# Editing a nanobody against a HicB antitoxin

A tryptophan, with its broad aromatic ring, sits on a helix of our target, a bacterial HicB family antitoxin from a type II toxin-antitoxin system.

The target sequence: MDYVAKVSREGSQWLVEFPDCPGCATYGNSKAEAQAMAKEALDLWLESELAHGAVPPRPAYDSAKGWRITVEITLAMAIQLRWLREDRNLTQGQLAKMAGVSQQQIAKLERPGGNPTVKTLDAVGKALGMRFTGMFQAA

The starting nanobody: QVQLQESGGGLVQAGGSLRLSCAASGSTDSIYSMGWYRQAPGKQRELVAVIGRGSTYYADSVKGRFTISRDNAKNTVYLQMDSLRPEDTAVYYCNAKVLAPGLKAYWGQGTQVTVSS

This is the structural model for those sequences.
Amino acid sequence: MDYVAKVSREGSQWLVEFPDCPGCATYGNSKAEAQAMAKEALDLWLESELAHGAVPPRPAYDSAKGWRITVEITLAMAIQLRWLREDRNLTQGQLAKMAGVSQQQIAKLERPGGNPTVKTLDAVGKALGMRFTGMFQAA
Amino acid sequence: QVQLQESGGGLVQAGGSLRLSCAASGSTDSIYSMGWYRQAPGKQRELVAVIGRGSTYYADSVKGRFTISRDNAKNTVYLQMDSLRPEDTAVYYCNAKVLAPGLKAYWGQGTQVTVSS
């Protein structure tokens, strides 16, 4: 799951902004530092949205000149589950019943810092009418 | 540190207007963006509007009715709320985000807005 960053130069610094994530920005003193800071800023911005009960925005901005920044995998999974549940107008309790897990387990899956089992993800995915597929790929 | 103080909430009839204010104090030089969230009883907190460096954002539910603005001299952000509806009833929270490693967010205590029919 990727968001595209808009990059500009401000003096000797590289300013990085995420148009899809209002108020998400960082900078670096080199291109490499700015790329590392962009990853951290994006993950922390999305984590803050989830922690404060907001639904994170979907990626929509695309530019050939922008940087494609990948969200940390456990955070990306939490956000995608939140989107899928919200799109179906389900409460966490309703989804838990459908998936055969506790409501507390669903709440943990949708929060930052979750580390769900593959078995739990499969059960929740099936309850949402989705197929979870996990494959190792070369970096 | 940044401290945020909201004001301007209250009771208003549908179709009316309110203007919220959020004054920032403390280490305000590093603030990148300021914005408003709202939370109605039994609902999740919702992003309403953000003003950053040369840009603004509005949630679809408030576009054309709400306007965010900033007075840099006073370190104050405003939310002008026009054509208010009962569904706009919520606690409105001011938020500031600081440009720093680890992106810090600061929150106000909230101000109640109630729109009666």

Every structure and binding outcome here comes from prediction, not measurement. Numbering runs sequentially along each chain, without an antibody scheme. Edits always change the nanobody, and each round is compared with the working design, the best so far.

## Round 1: Y32N, G102R, A105H

What do polar edits in CDR1 and CDR3 do? They are predicted to be damaging. Y32 hydrogen-bonds to target E17 and rests against G23 and A25, while G102 and A105 only graze the helix. The variant cannot be placed reliably, so the starting design stays.

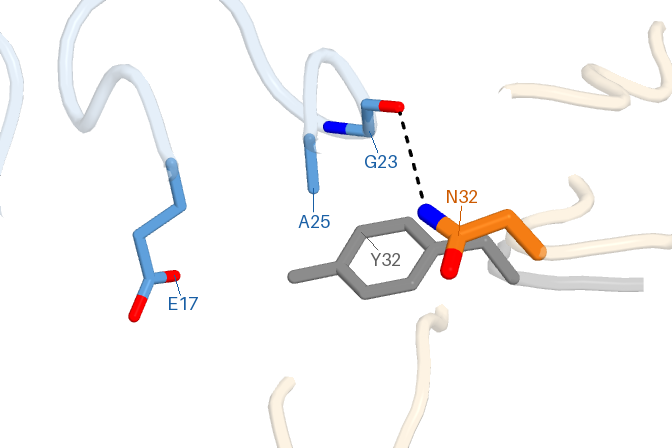
Y32N near target E17, G23 and A25, with the old side chain gray, the new orange and the target blue. Each close-up shows one of several predicted models, with close polar atoms joined by dashes; the discussion ignores those that don't recur across predictions.

## Round 2: R53Y, L99Y, G102S

How about two tyrosines and a serine? Predicted affinity decreases. CDR2's R53 forms a salt bridge with target E10, which tyrosine cannot reproduce, and CDR3's L99 lies along target A25, T26 and Y27. The replacements' contacts are uncertain.

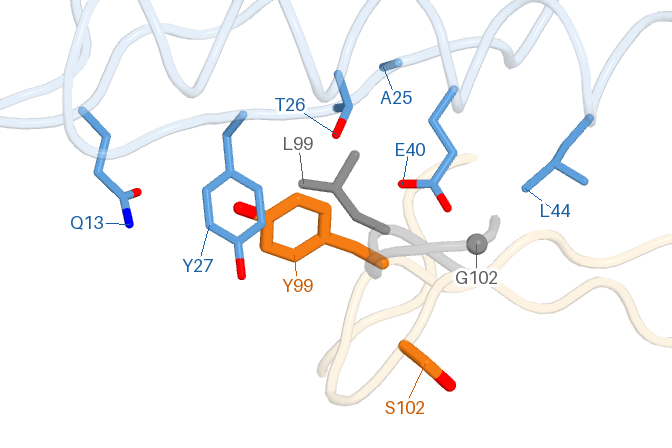
L99Y and G102S, overlaid on the earlier pose near target Y27 and L44.

## Round 3: Y32T, G102S, L103Y

What if CDR1 loses a ring and CDR3 gains one? The variant is predicted to bind more weakly. L103 originally leans on target W45, but no dependable structure shows where tyrosine would go.

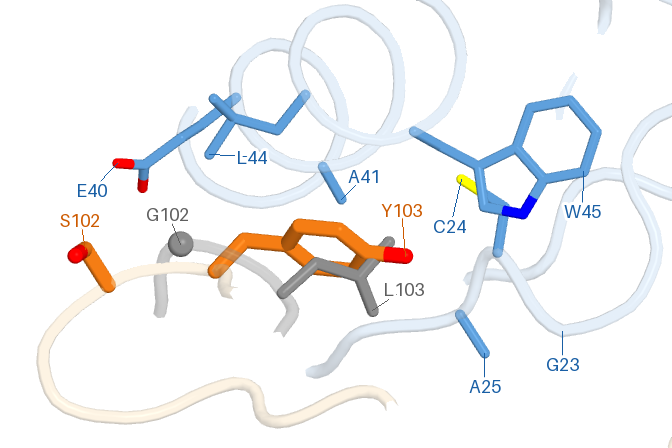
L103Y and G102S near target L44 and W45.

## Round 4: S33H, K97M, A105N

What comes of enlarging two small residues and removing a charge? Predicted affinity falls. CDR1's S33 brushes target G23, and CDR3's K97 rests on target W45. The variant's placement is unclear, leaving the cause open.

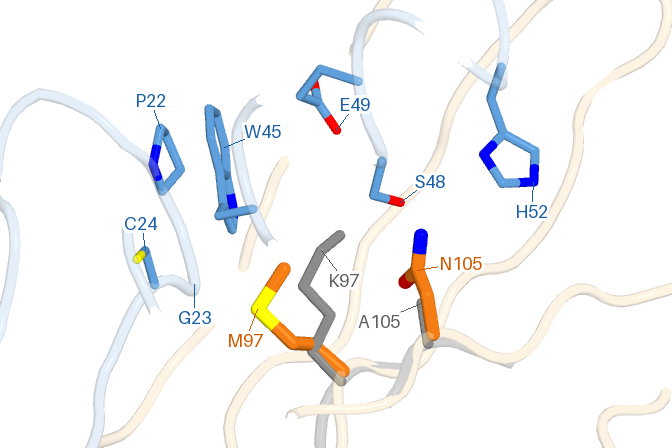
K97M and A105N, overlaid on the earlier pose near target W45 and S48.

## Round 5: R53L, Y57F, G102R

Can CDR2 turn greasier while CDR3 gains a charge? This is predicted to be damaging. The edits remove the charge paired with target E10 and the hydroxyl of Y57, which sits on target P22. No trustworthy arrangement emerges.

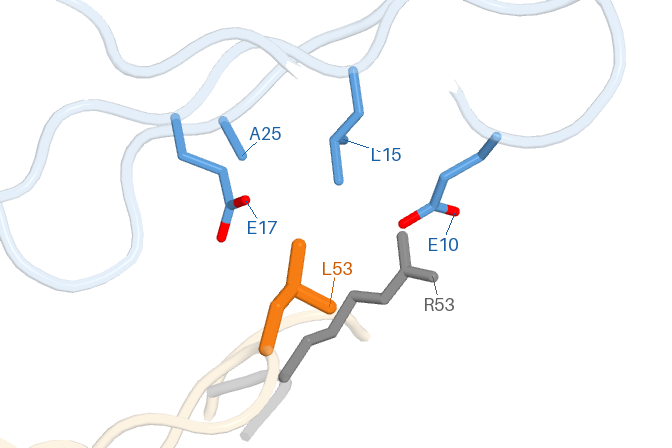
R53L, overlaid on the earlier pose near target E10, L15 and E17.

## Round 6: Y32I, Y57W, K97F

What about a hydrophobic edit in each CDR? Predicted affinity increases, and all three carry forward. F97 keeps lysine's contact with target W45 and adds S48; an uncharged ring plausibly suits this surface. W57 stays on target P22. I32 retains target A25 but gives up G23 and the E17 hydrogen bond, while the nanobody's S33 now hydrogen-bonds to the target's G23 backbone. No single edit can take the credit.

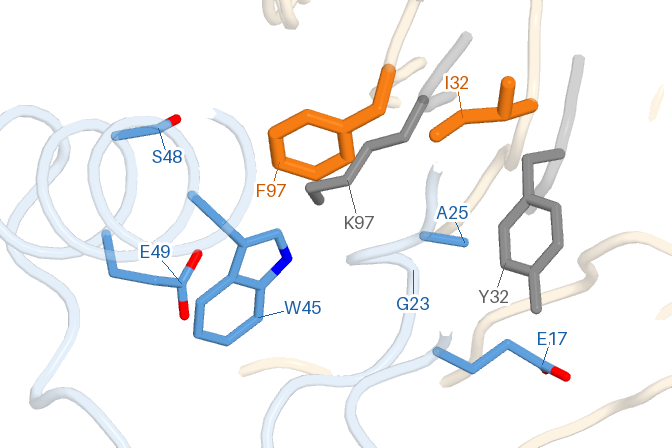
Y32I and K97F near target A25, W45 and S48.

## Round 7: S33G, R53L, L99Y

How do glycine, leucine and tyrosine fare across the loops? The variant is predicted to bind far more weakly. It discards the side chains that bond to target G23 and E10, and replaces a leucine touching target T26, Y27 and M37. Its own contacts cannot be established.

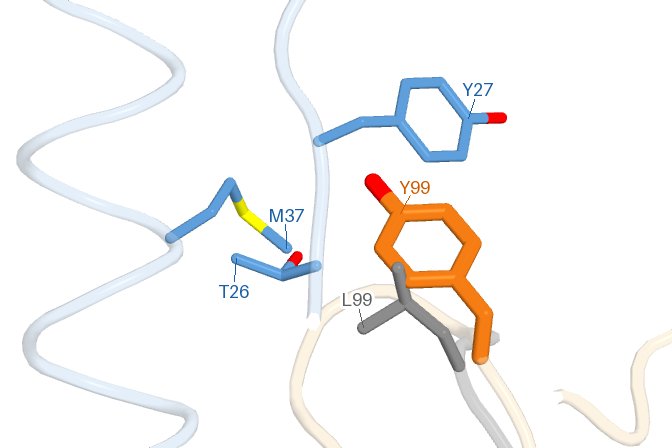
L99Y near target T26, Y27 and M37.

## Round 8: V50I, W57I, L103I

What do three isoleucines do? They are predicted to be highly damaging. In CDR2, V50 and W57 share target P22, while L103 meets target A41, L44 and W45. All stay hydrophobic, so shape may matter, though there is no reliable structure to check.

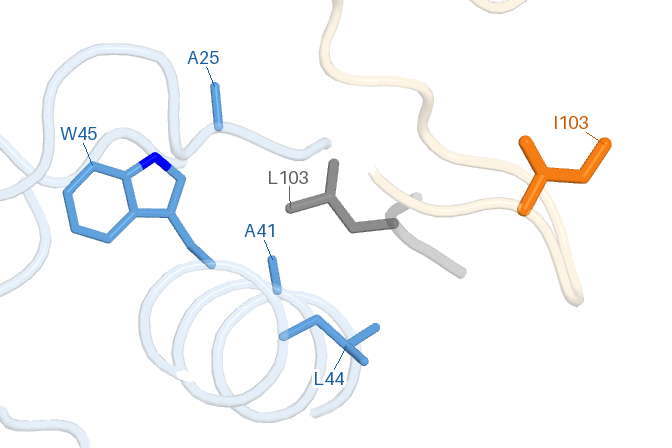
L103I, overlaid on the earlier pose near target A41, L44 and W45.

## Round 9: S33A, S55R, L103P

And an alanine, a CDR2 arginine and a proline? The set is predicted to be advantageous and joins the working design. Where serine only skimmed target E17, R55 forms a salt bridge, despite the target's positive K6 nearby. P103 trades target W45 for E40, keeps A41 and L44, and may stiffen CDR3. A33 still touches target G23 without the hydrogen bond, which therefore seems dispensable.

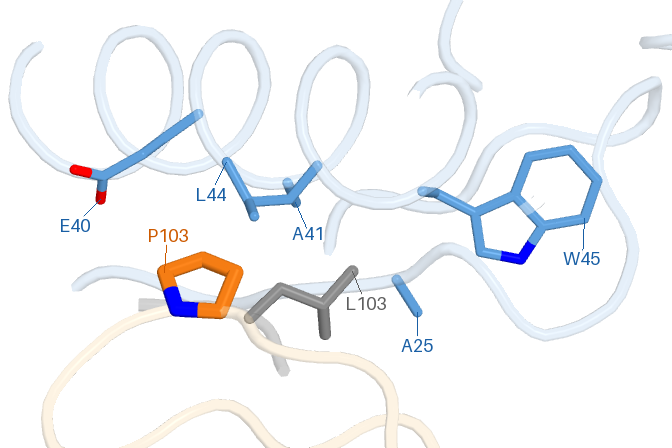
L103P near target E40, A41, L44 and W45.

## Round 10: I32F, R55E, L99F

What happens with two phenylalanines and a reversed charge? Predicted affinity decreases sharply. E55 faces target E17 with a like charge, making repulsion a likely contributor. F32 keeps target A25, while position 99 leaves target T26 and Y27 for A25 and A41.

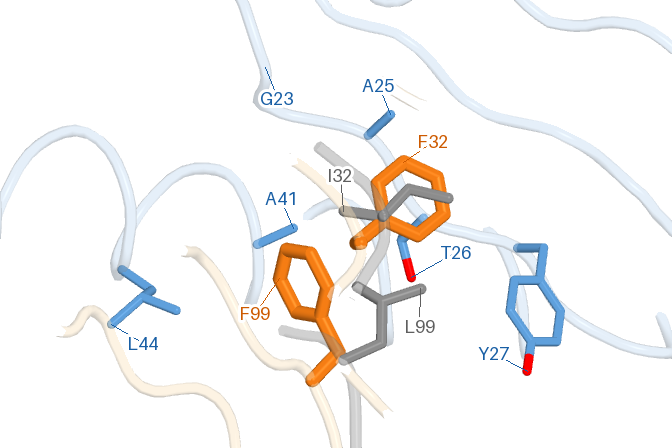
L99F and I32F near target A25, T26, Y27 and A41.

## Round 11: R53E, F97W, P103L

What if the other CDR2 arginine flips charge as CDR3 grows bulkier? The variant is predicted to bind much more weakly, and it sits differently. E53 loses the bridge to target E10 and finds no lasting partner. W97 keeps target W45 but trades C24 and A41 for G23 and S48. L103 meets target C24, A41 and W45, leaving E40 and L44.

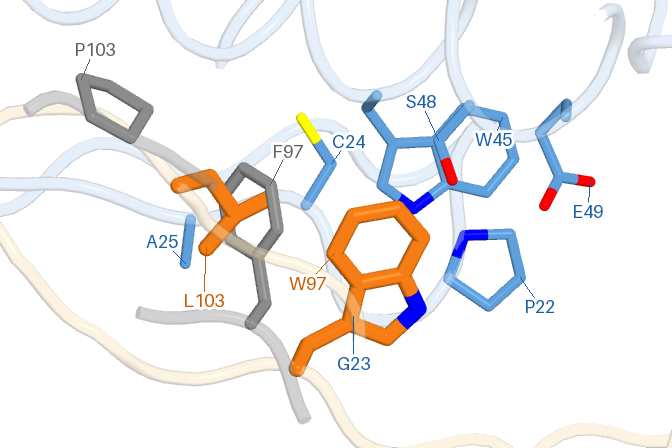
F97W and P103L near target G23, C24, W45 and S48.

## Round 12: R53N, F97T, P103W

Can CDR3's aromatic bulk move while position 53 turns neutral? This is predicted to be severely damaging. Asparagine cannot form a salt bridge with target E10, and threonine lacks the ring that covered target C24, A41 and W45. The new arrangement is too uncertain to interpret.

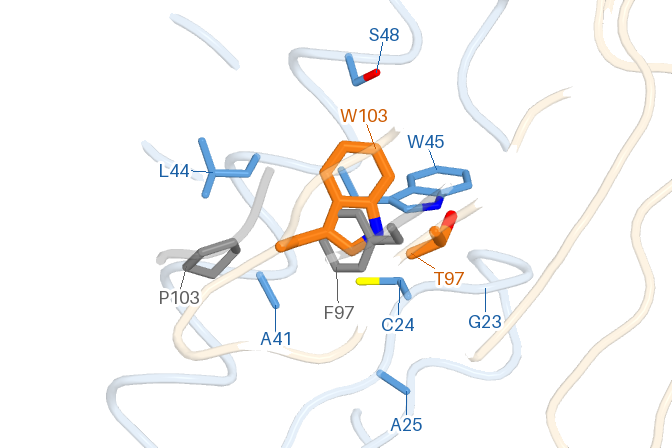
P103W and F97T near target A41, L44 and W45.

## Round 13: L99F, K104S, A105L

What about editing CDR3 alone? The variant is predicted to bind more tightly and becomes the working design. A105 barely reached target S48, whereas L105 settles against target L44, which F97 now also meets. S104 grazes that leucine, replacing a lysine with no consistent partner. Fuller hydrophobic cover may explain the gain, although some framework contacts disappear. F99 stays on target T26 and Y27, unlike in round 10, so its placement seems to depend on accompanying edits.

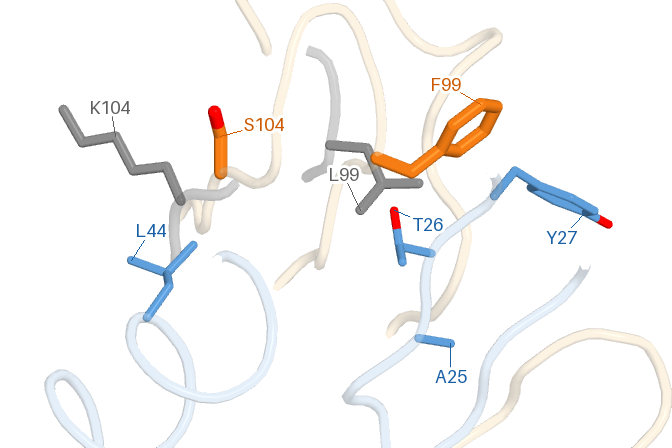
L99F and K104S near target T26, Y27 and L44.

## Round 14: R55K, F97Y, S104L

How do two conservative swaps and a leucine fare? Predicted affinity drops steeply. K55 preserves the bridge to target E17, and L104 still only skims target L44. Y97, however, exchanges packing against target A41, L44 and W45 for a hydrogen bond to the A41 backbone. A hydroxyl in this greasy patch is a plausible, though unisolated, cause.

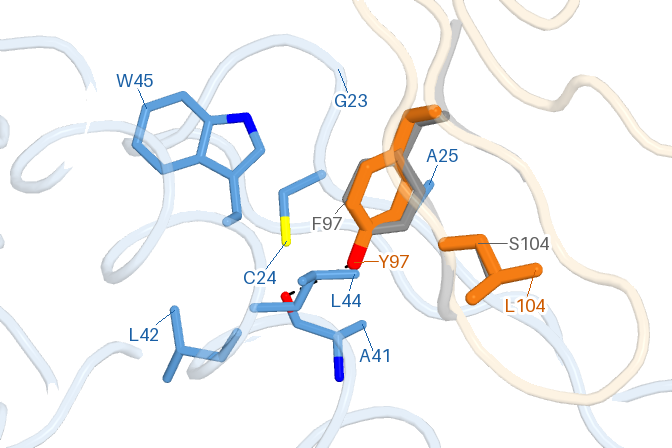
F97Y and S104L near target A41, L44 and W45.

## Round 15: R55N, P101L, S104R

What if a charge moves from CDR2 to CDR3 and a proline goes? The set is predicted to be very damaging. N55 lacks the charge that paired with target E17. P101 hardly contacts target M37 but might shape the loop; without a credible structure, that remains a guess.

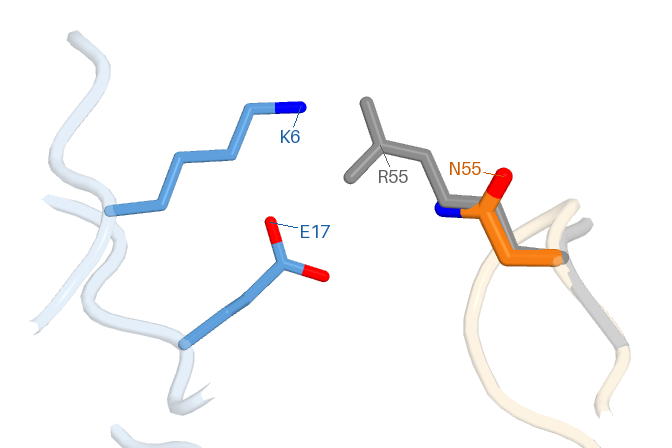
R55N, overlaid on the earlier pose near target K6 and E17.

## The design with Y32I, S33A, S55R, Y57W, K97F, L99F, L103P, K104S and A105L

The best design comes from round 13. Its interface is modelled confidently, and it is predicted to bind far more tightly than the start.

Its sequence: QVQLQESGGGLVQAGGSLRLSCAASGSTDSIIAMGWYRQAPGKQRELVAVIGRGRTWYADSVKGRFTISRDNAKNTVYLQMDSLRPEDTAVYYCNAFVFAPGPSLYWGQGTQVTVSS

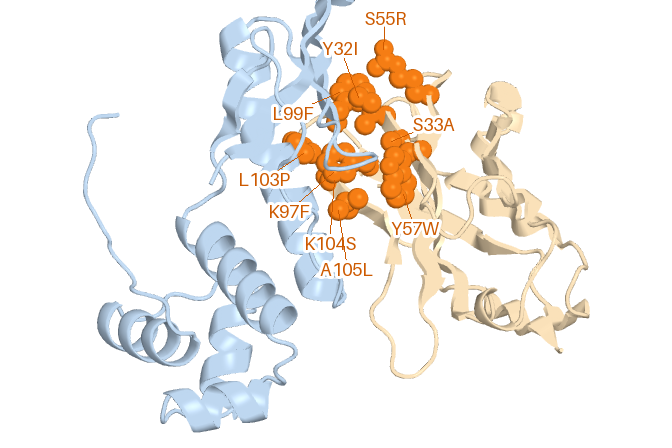
The final complex, with the target pale blue, the nanobody pale orange and edited side chains as orange spheres.

What does this target want? The predictions favor hydrophobic CDR3 side chains against its helix around A41, L44 and W45, supplied by the nanobody's F97, P103 and L105. They also favor nonpolar cover elsewhere: I32 and F99 along the target strand at T26 and Y27, small A33 at target G23, and L47, V50 and W57 around target P22. Positive R53 and R55 pair with target E10 and E17, while the unedited framework's Y37 and Q44 hydrogen-bond to target E49 and E86.

Because edits came in groups, the warnings are inferences: avoid removing or reversing those CDR2 charges, and avoid making F97 smaller, larger or more polar.